The target is a helix-turn-helix domain protein from Microbulbifer.

Target sequence: MRNAGEKVRFATSEVSSGHPCGTKGGMPDIHKKRDFMNEALTSQLNPTICRRMLIAHLIETLPKPNNPALEEATGWPRRTVQDVIAKGLPGHGTQVNFVQEGVRNNDGYYELQDWGSFDRDWVRNHLAEICQVLDVTLE

Starting binder: SAELELFIRMLLRLLKKVFPEDEFEELRKLIESSESMRSAYKIAAAAAAKVDKETYNLITNLYDIFIKDDDQ

Predicted structure:
């Protein structure tokens, strides 16, 4: 990446690890992987999309996903979880149904009927990055 | 980049639903060769505008989400 103007269009101030250019500063960081360099920052996944992908993933993988289970898994408020399901996912063609169990179980569970424009396997393969963007730790 | 790859994958899945297989394959080649989200968006939106207004709106809304810092 030698296009200095293009390599980093983010507001990530070049605090340190600059880049091909200012990466050094001494020890960029022991860890050494220059992976978290500014290039990665210009490719950071959009948090809004990440929240939607994560909820879709959890609905597919949790045994009986309901609002409490999703809130516990993500650490998010109920309104945030509900908004992803009711307002966010439908815009991507993602279909989530609620299956009611019993006569007055207000506790049915969600079923993911269609991933829509999200790619199930891609999400699974990038789950660690998605969670990192969202500051979520899954158990 | 992972963000560009994700955006392109989502565009293609939206387009796949409204184009016949042969036309979709041509679109896929063009979109996958894009080097930026803006280039991929322009191709996908122009194609969708010719065939399905709802898909065009979905693509445009998706792009708006990706280029914003937050949900705002």
């Amino acid at each position: 990446m030698r296009n200095a103007g293009e390599k980093v269009r983010f507001a990530t101030s070049e605090v340190s690890s600059g880049h091909p250019c200012g990466t050094k500063g001494g020890m960029p960081d022991i860890h050494k992987k220059r992976d978290f360099m500014n290039e990665a920052l210009t490719s950071q996944l959009n948090p809004t999309i990440c929240r939607r992908m994560l909820i879709a993933h959890l609905i597919e993988t949790l045994p009986k996903p309901n609002n409490p289970a999703l809130e516990e898994a993500t650490g998010w408020p109920r309104r945030t979880v509900q908004d992803v399901i009711a307002k966010g996912l439908p815009g991507h063609g993602t279909q989530v149904n609620f299956v009611q169990e019993g006569v007055r179980n207000n506790d049915g569970y969600y079923e993911l009927q269609d991933w829509g424009s999200f790619d199930r396997d891609w999400v699974r393969n990038h789950l660690a990055e998605i969670c990192q963007v969202l500051d979520v730790t899954l158990e | 980049s992972a963000e560009l790859e994700l955006f392109i994958r989502m565009l293609l899945r939206l387009l796949k639903k409204v184009f016949p297989e042969d036309e979709f394959e041509e679109l896929r080649k063009l979109i996958e060769s894009s080097e930026s989200m803006r280039s991929a968006y322009k191709i996908a939106a122009a194609a969708a505008a010719k065939v399905d207004k709802e898909t065009y709106n979905l693509i445009t809304n998706l792009y708006d989400i990706f280029i914003k810092d937050d949900d705002q």

All structures and outcomes here are computed rather than measured, with each effect based on how a structure prediction model scores the interface.

## Variant 1: Ala2, Glu5 and Met10

A2G+E5S+M10E is predicted to diminish binding sharply. In the parent, the binder's first helix sets Met10 against the target's His92, Ser117 and Phe118, while binder Glu5 hydrogen-bonds to target Trp122 and binder Ala2 only grazes the surface. The variant cannot be placed reliably on the target. Burying a charge in place of methionine is a plausible cause, though the other changes may contribute.

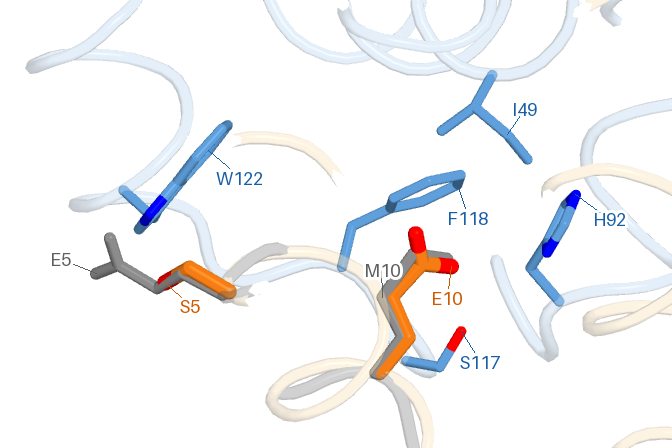
M10E and E5S on the parent's pose, with old side chains gray, new ones orange, and target residues including His92, Phe118 and Trp122 blue. Each close-up shows one of several predicted models, with close polar atoms joined by dashes; the text goes by what most predictions agree on, which may be fewer bonds.

## Variant 2: Glu3, Leu6 and Asp71

E3D+L6K+D71N is expected to hurt binding badly, and no convincing complex emerges. The parent's Leu6 nestles among the target's Leu45, Met53 and Trp122, a greasy patch that probably rejects lysine. Shortening binder Glu3 could also disturb its contact with target Gln44 and Leu45, whereas Asp71, in the binder's tail, has little contact to lose.

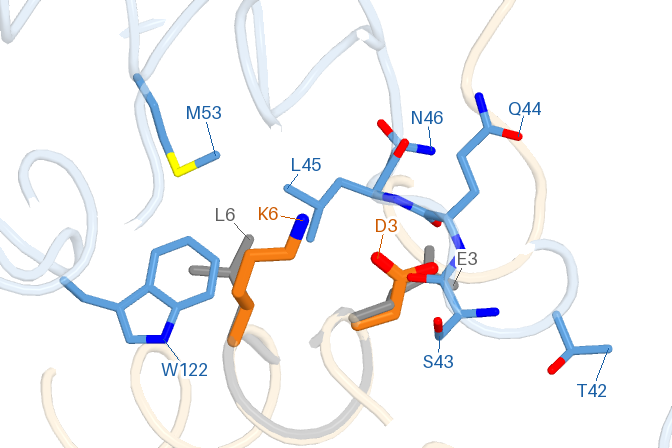
E3D and L6K on the parent's pose, near target Gln44, Leu45, Met53 and Trp122.

## Variant 3: Glu5, Leu6 and Arg9

With E5D+L6K+R9S, predicted binding is severely impaired and the pose is uncertain. Lysine again replaces the leucine at the hydrophobic patch, and serine cannot reproduce the salt bridge from binder Arg9 to target Asp119. All three original residues touch the target's Trp122, so the damage may be shared.

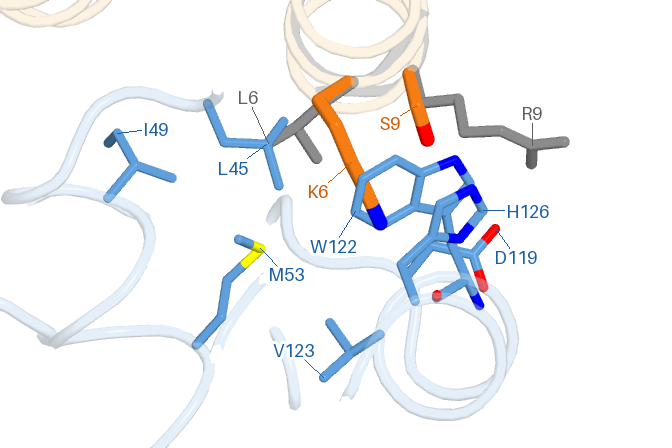
L6K and R9S on the parent's pose, near target Leu45, Met53, Asp119 and Trp122.

## Variant 4: Met10, Leu14 and Ile65

M10E+L14H+I65T is predicted to impair binding greatly, leaving no dependable pose. Besides removing the binder's Met10, it alters Leu14, which rests on target Ser117, and Ile65 in the fourth helix, which meets target Thr48 and Ile49. Making three nonpolar contacts more polar at once probably sacrifices too much packing.

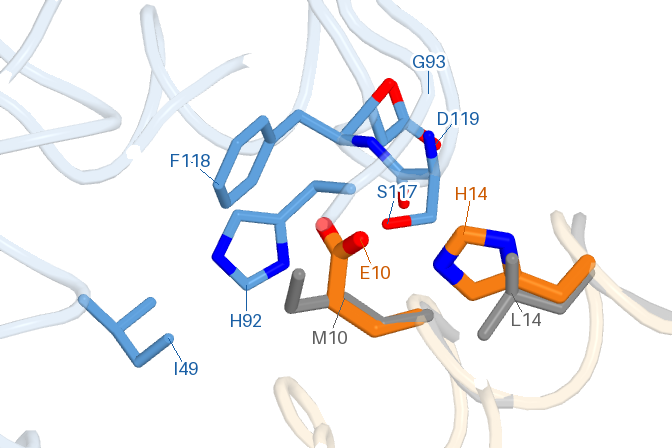
M10E and L14H on the parent's pose, near target His92, Ser117 and Phe118.

## Variant 5: Ile65 and Asp70

I65P+D70P is expected to hurt binding. The binder shifts, yet its Pro65 keeps the backbone hydrogen bond to target Asn46 and the contacts with Thr48 and Ile49. Position 70 loses only a glancing touch, and binder Lys17 even gains a salt bridge to target Asp114. The contacts do not explain the decline, although proline may strain the fourth helix.

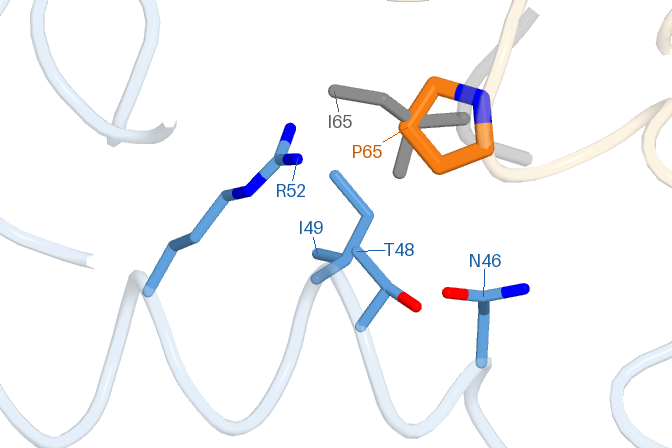
I65P with the parent laid onto the new pose, near target Asn46, Thr48, Ile49 and Arg52.

## Variant 6: Arg9 and Asp70

Predicted binding diminishes steeply with R9E+D70L, and the binder finds no clear placement. Its Arg9 normally pairs with target Asp119 and leans on Trp122, so glutamate likely turns attraction into repulsion. The parent's Asp70 only brushes target Thr48, making it the less obvious suspect.

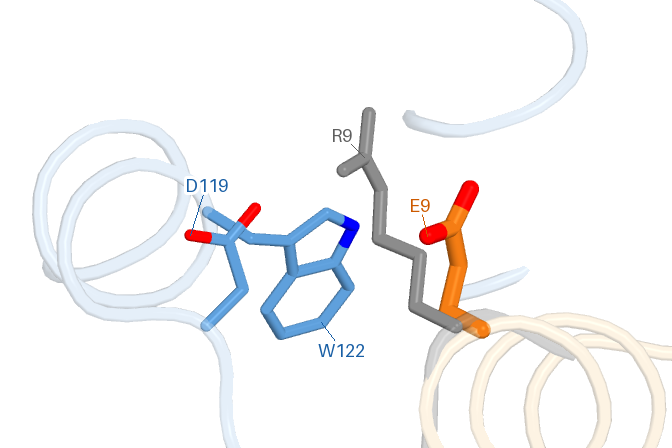
R9E beside target Asp119 and Trp122.

## Variant 7: Ile65 and Lys68

I65D+K68A is predicted to boost binding greatly. The binder's Asp65 retains isoleucine's contacts with target Thr48 and Ile49, and adds a salt bridge to target Arg52 and a hydrogen bond to His92. A carboxylate apparently satisfies polar partners that isoleucine leaves unused. In the binder's tail, Lys68 hardly reaches target Asn46, but Ala68 makes a backbone hydrogen bond with it and sits against Thr48.

The pose also adjusts, bringing binder Leu58 and Leu62 onto target His92 and letting binder Asn61 hydrogen-bond to the backbone of target Gly91. The two changes share the credit, and both carry forward in the new parent.

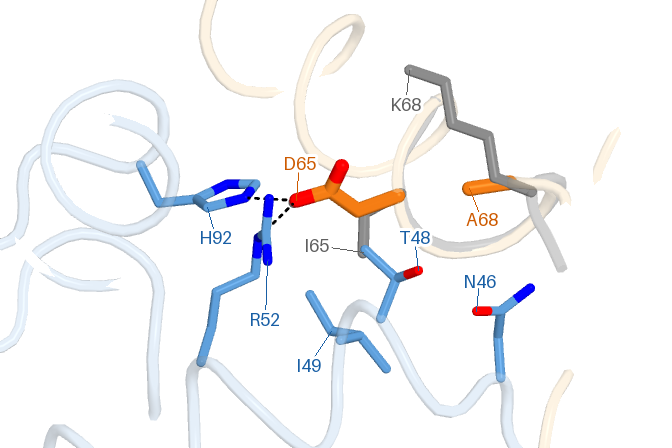
I65D and K68A with the previous binder laid onto the new pose, near target Asn46, Thr48, Arg52 and His92.

## Variant 8: Glu3, Phe19 and Asp69

E3N+F19L+D69F leaves predicted binding about the same, so the parent stays. Like glutamate, binder Asn3 touches target Leu45 and bonds to the Asn46 backbone, and it adds a bond to the Gln44 backbone. Binder Phe69 settles against target Asn46 and Pro47, while position 19 remains off the interface. Binder Phe66 and Ala68 lose their backbone bonds to target Asn46, which may cancel the gains.

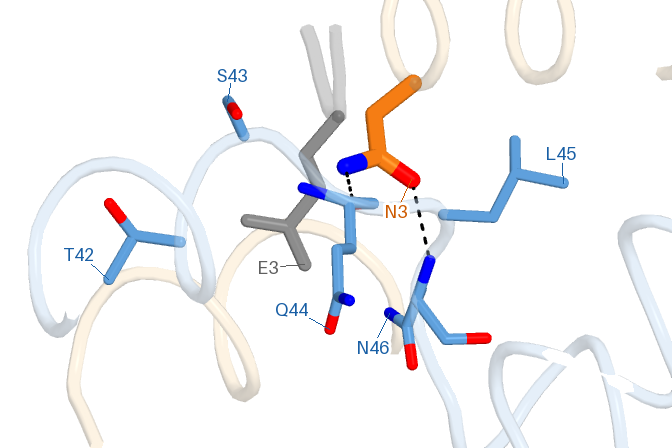
E3N beside target Gln44, Leu45 and Asn46.

## Variant 9: Arg28, Leu62 and Asp69

R28K+L62I+D69F is expected to make little difference to binding and is not kept. Binder position 28 has no lasting target contact with either side chain, and Ile62 meets target His92 as leucine does. The binder's Phe69 again finds target Asn46 and Pro47, but its Glu3 lets go of target Leu45 and Asn46, suggesting an even trade.

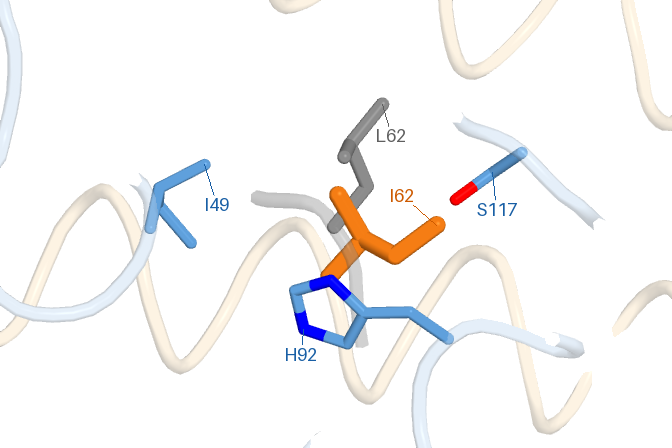
L62I beside target Ile49, His92 and Ser117.

## Variant 10: Glu3, Arg13 and Asn61

E3Q+R13K+N61L is predicted to impair binding severely. The binder's Gln3 and Lys13 preserve hydrogen bonds to the backbones of target Asn46 and Phe118, respectively. Its Leu61 side chain, however, cannot bond to target Gly91, and nearby Leu58 and Leu62 come away from target His92. A loosened fourth helix could explain the drop, though N61L is not tested alone.

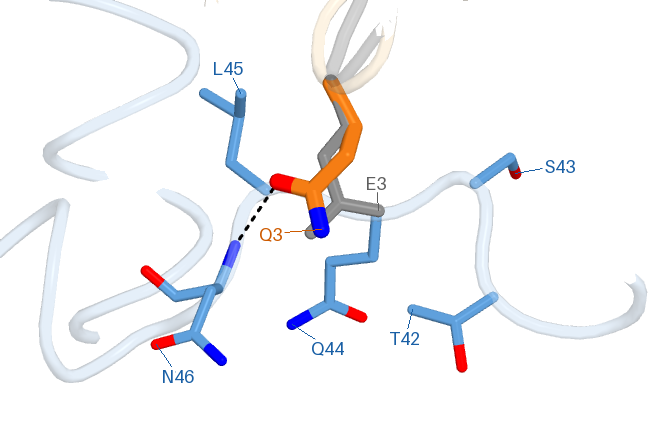
E3Q with the parent laid onto the new pose, near target Gln44, Leu45 and Asn46.

## Variant 11: Leu27, Ile43 and Asn61

L27F+I43R+N61T is expected to hurt binding a great deal. Binder Thr61 touches target Gly91 but lacks asparagine's hydrogen bond, and binder Glu3 loses its bond to target Asn46. Positions 27 and 43, in the binder's middle helices, stay clear of the target, so any harm from their added bulk or charge probably comes through the fold.

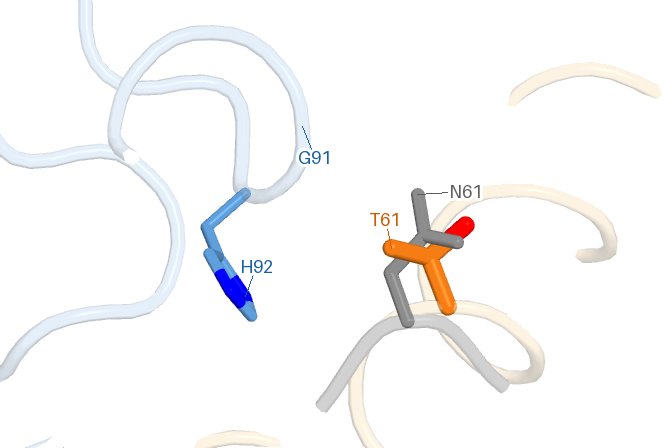
N61T beside target Gly91 and His92.

## Variant 12: Leu27, Ile67 and Asp70

With L27I+I67K+D70E, predicted binding is greatly diminished. In the current parent, Asp70 lies against target Pro47 and forms a salt bridge with Arg51. Glutamate keeps the charge but neither contact, hinting that length matters. Binder Ile27 and Lys67 do not engage the target, and in the shifted pose binder Glu3 and Asn61 lose their hydrogen bonds, so the cause may be spread out.

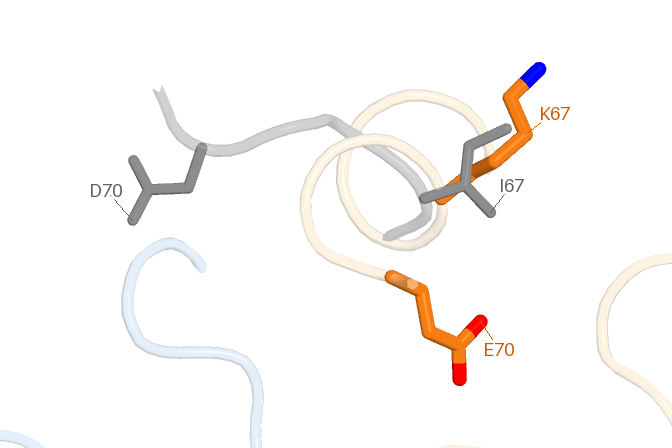
D70E and I67K with the parent laid onto the new pose, and no target residue near enough to draw.

## Variant 13: Arg9, Leu58 and Asp70

R9S+L58A+D70E is predicted to impair binding heavily, with no trustworthy pose to inspect. It trims the binder side chains that rest on target Trp122 and His92, and lengthens the one paired with target Arg51. Disturbing three separate footholds may be more than the interface can absorb.

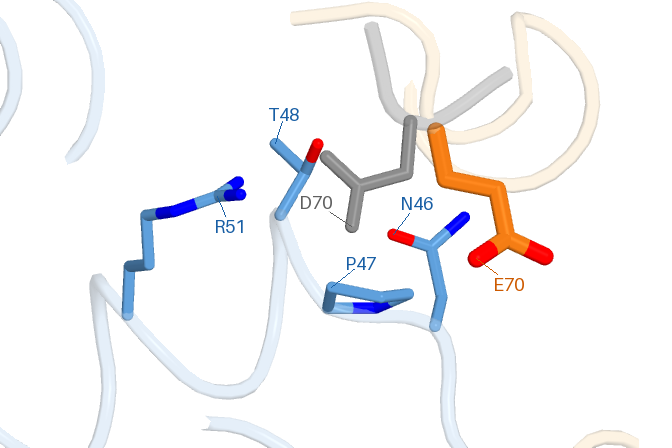
D70E beside target Asn46, Pro47, Thr48 and Arg51.

## Variant 14: Glu3 and Asp69

E3N+D69F is expected neither to help nor to hurt binding appreciably, and the parent stands. Binder Asn3 and Phe69 add contacts along the target's Gln44 to Pro47 stretch, while binder Phe66 and Ala68 give up their backbone bonds to target Asn46. This repeats the exchange in variant 8 and suggests that F19L matters little there.

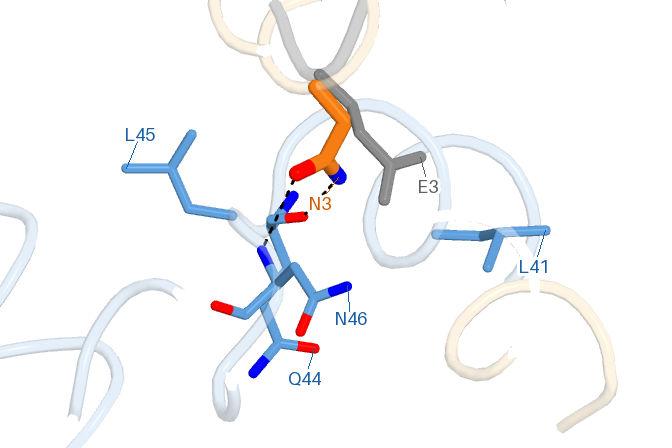
E3N with the parent laid onto the new pose, near target Gln44, Leu45 and Asn46.

## Variant 15: Arg13, Leu27 and Leu58

R13K+L27M+L58A is predicted to diminish binding sharply. Although the pose moves, binder Lys13 still bonds to the backbone of target Phe118, binder Ala58 still touches target His92, and position 27 stays off the interface. The contacts offer little explanation. Alanine's smaller surface may matter, as may the lost contact between binder position 13 and target Asp119.

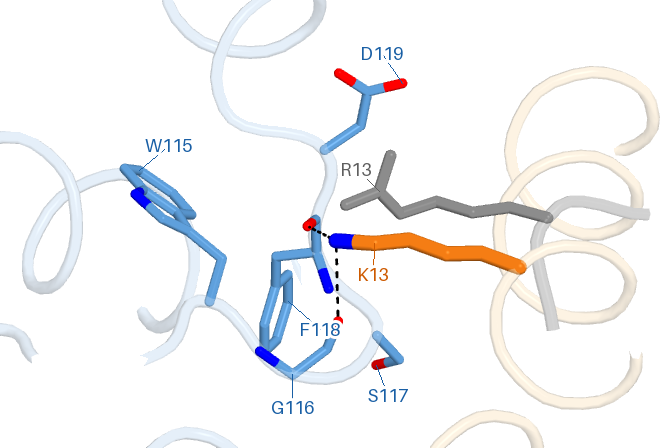
R13K beside target Gly116, Ser117, Phe118 and Asp119.

## Variant 16: Arg9, Lys17 and Tyr56

R9H+K17R+Y56F is predicted to improve binding. In this parent, Arg9 only leans on target Trp122, whereas His9 keeps that contact and hydrogen-bonds to target Asp119. Binder Lys17 merely skims target Gly116, while arginine, with its longer reach, bonds to that residue's backbone. Binder position 56 has no persistent target contact before or after. The new hydrogen bonds plausibly account for the gain, though no change is isolated, and all three pass into the new parent.

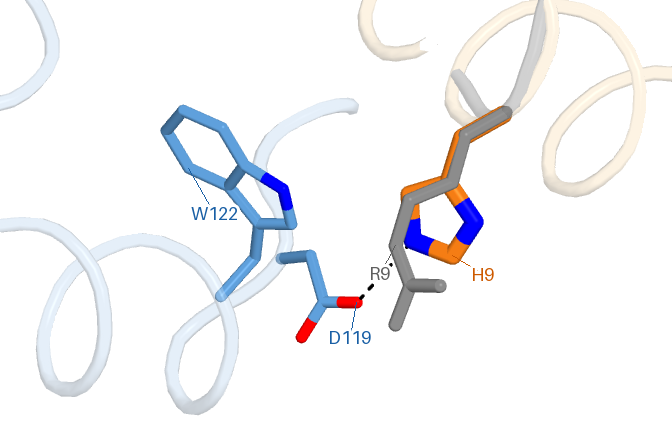
R9H beside target Asp119 and Trp122.

## Variant 17: Leu6 and Asp65

L6K+D65L is expected to hurt binding severely, and the complex no longer has a reliable arrangement. Lysine brings a charge to the target's Leu45, Met53 and Trp122 patch, while leucine removes the carboxylate that pairs with target Arg52 and His92. Either mismatch could be responsible, and neither change is kept.

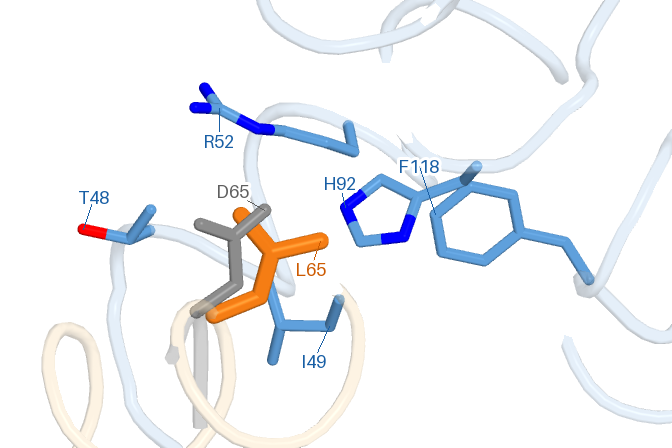
D65L on the parent's pose, near target Thr48, Arg52 and His92.

## What the predictions favor

The best design is variant 16, which carries R9H+K17R+Y56F+I65D+K68A and is predicted to bind far better than the starting binder.

Final binder: SAELELFIHMLLRLLKRVFPEDEFEELRKLIESSESMRSAYKIAAAAAAKVDKETFNLITNLYDDFIADDDQ

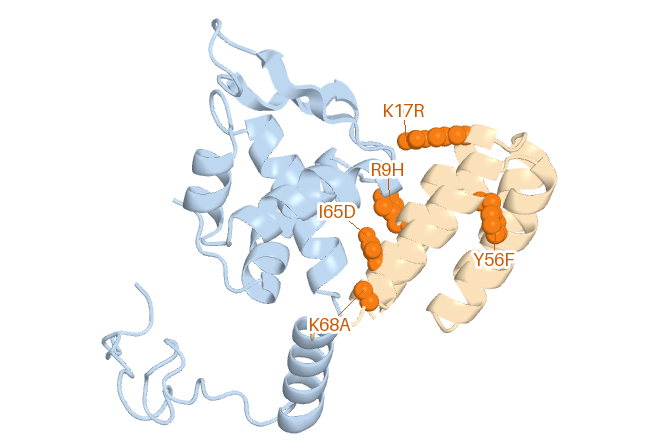
The whole final complex, with the target pale blue, the binder pale orange, and side chains that differ from the start as orange spheres.

The predictions favor a binder that grips with its first and fourth helices and its tail, though the grouped changes make each position's role an inference. On the first helix, they favor nonpolar side chains at 6, 10 and 14: leucine against the target's Leu45, Met53 and Trp122, methionine against Phe118, and leucine against Ser117. Alongside these belong hydrogen-bond donors, with binder His9, Arg13 and Arg17 reaching target Asp119 and the backbones of Phe118 and Gly116.

On the fourth helix, the preferred pattern is sizable aliphatic residues at 58 and 62 against target His92, asparagine at 61 for the backbone of target Gly91, and aspartate at 65 for target Arg52 and His92. In the tail, it is a small residue at 68 and aspartate at 70 for target Arg51. Binder positions 3 and 69 allow some variation.

The changes to avoid are those seen only in variants with poorer predicted binding: charge at 6 or 10, serine or glutamate at 9, alanine at 58, loss of asparagine at 61, and proline, threonine or leucine at 65. Even R13K and D70E fall in this group, so preserving a charge may not be enough when the side chain's shape and reach change.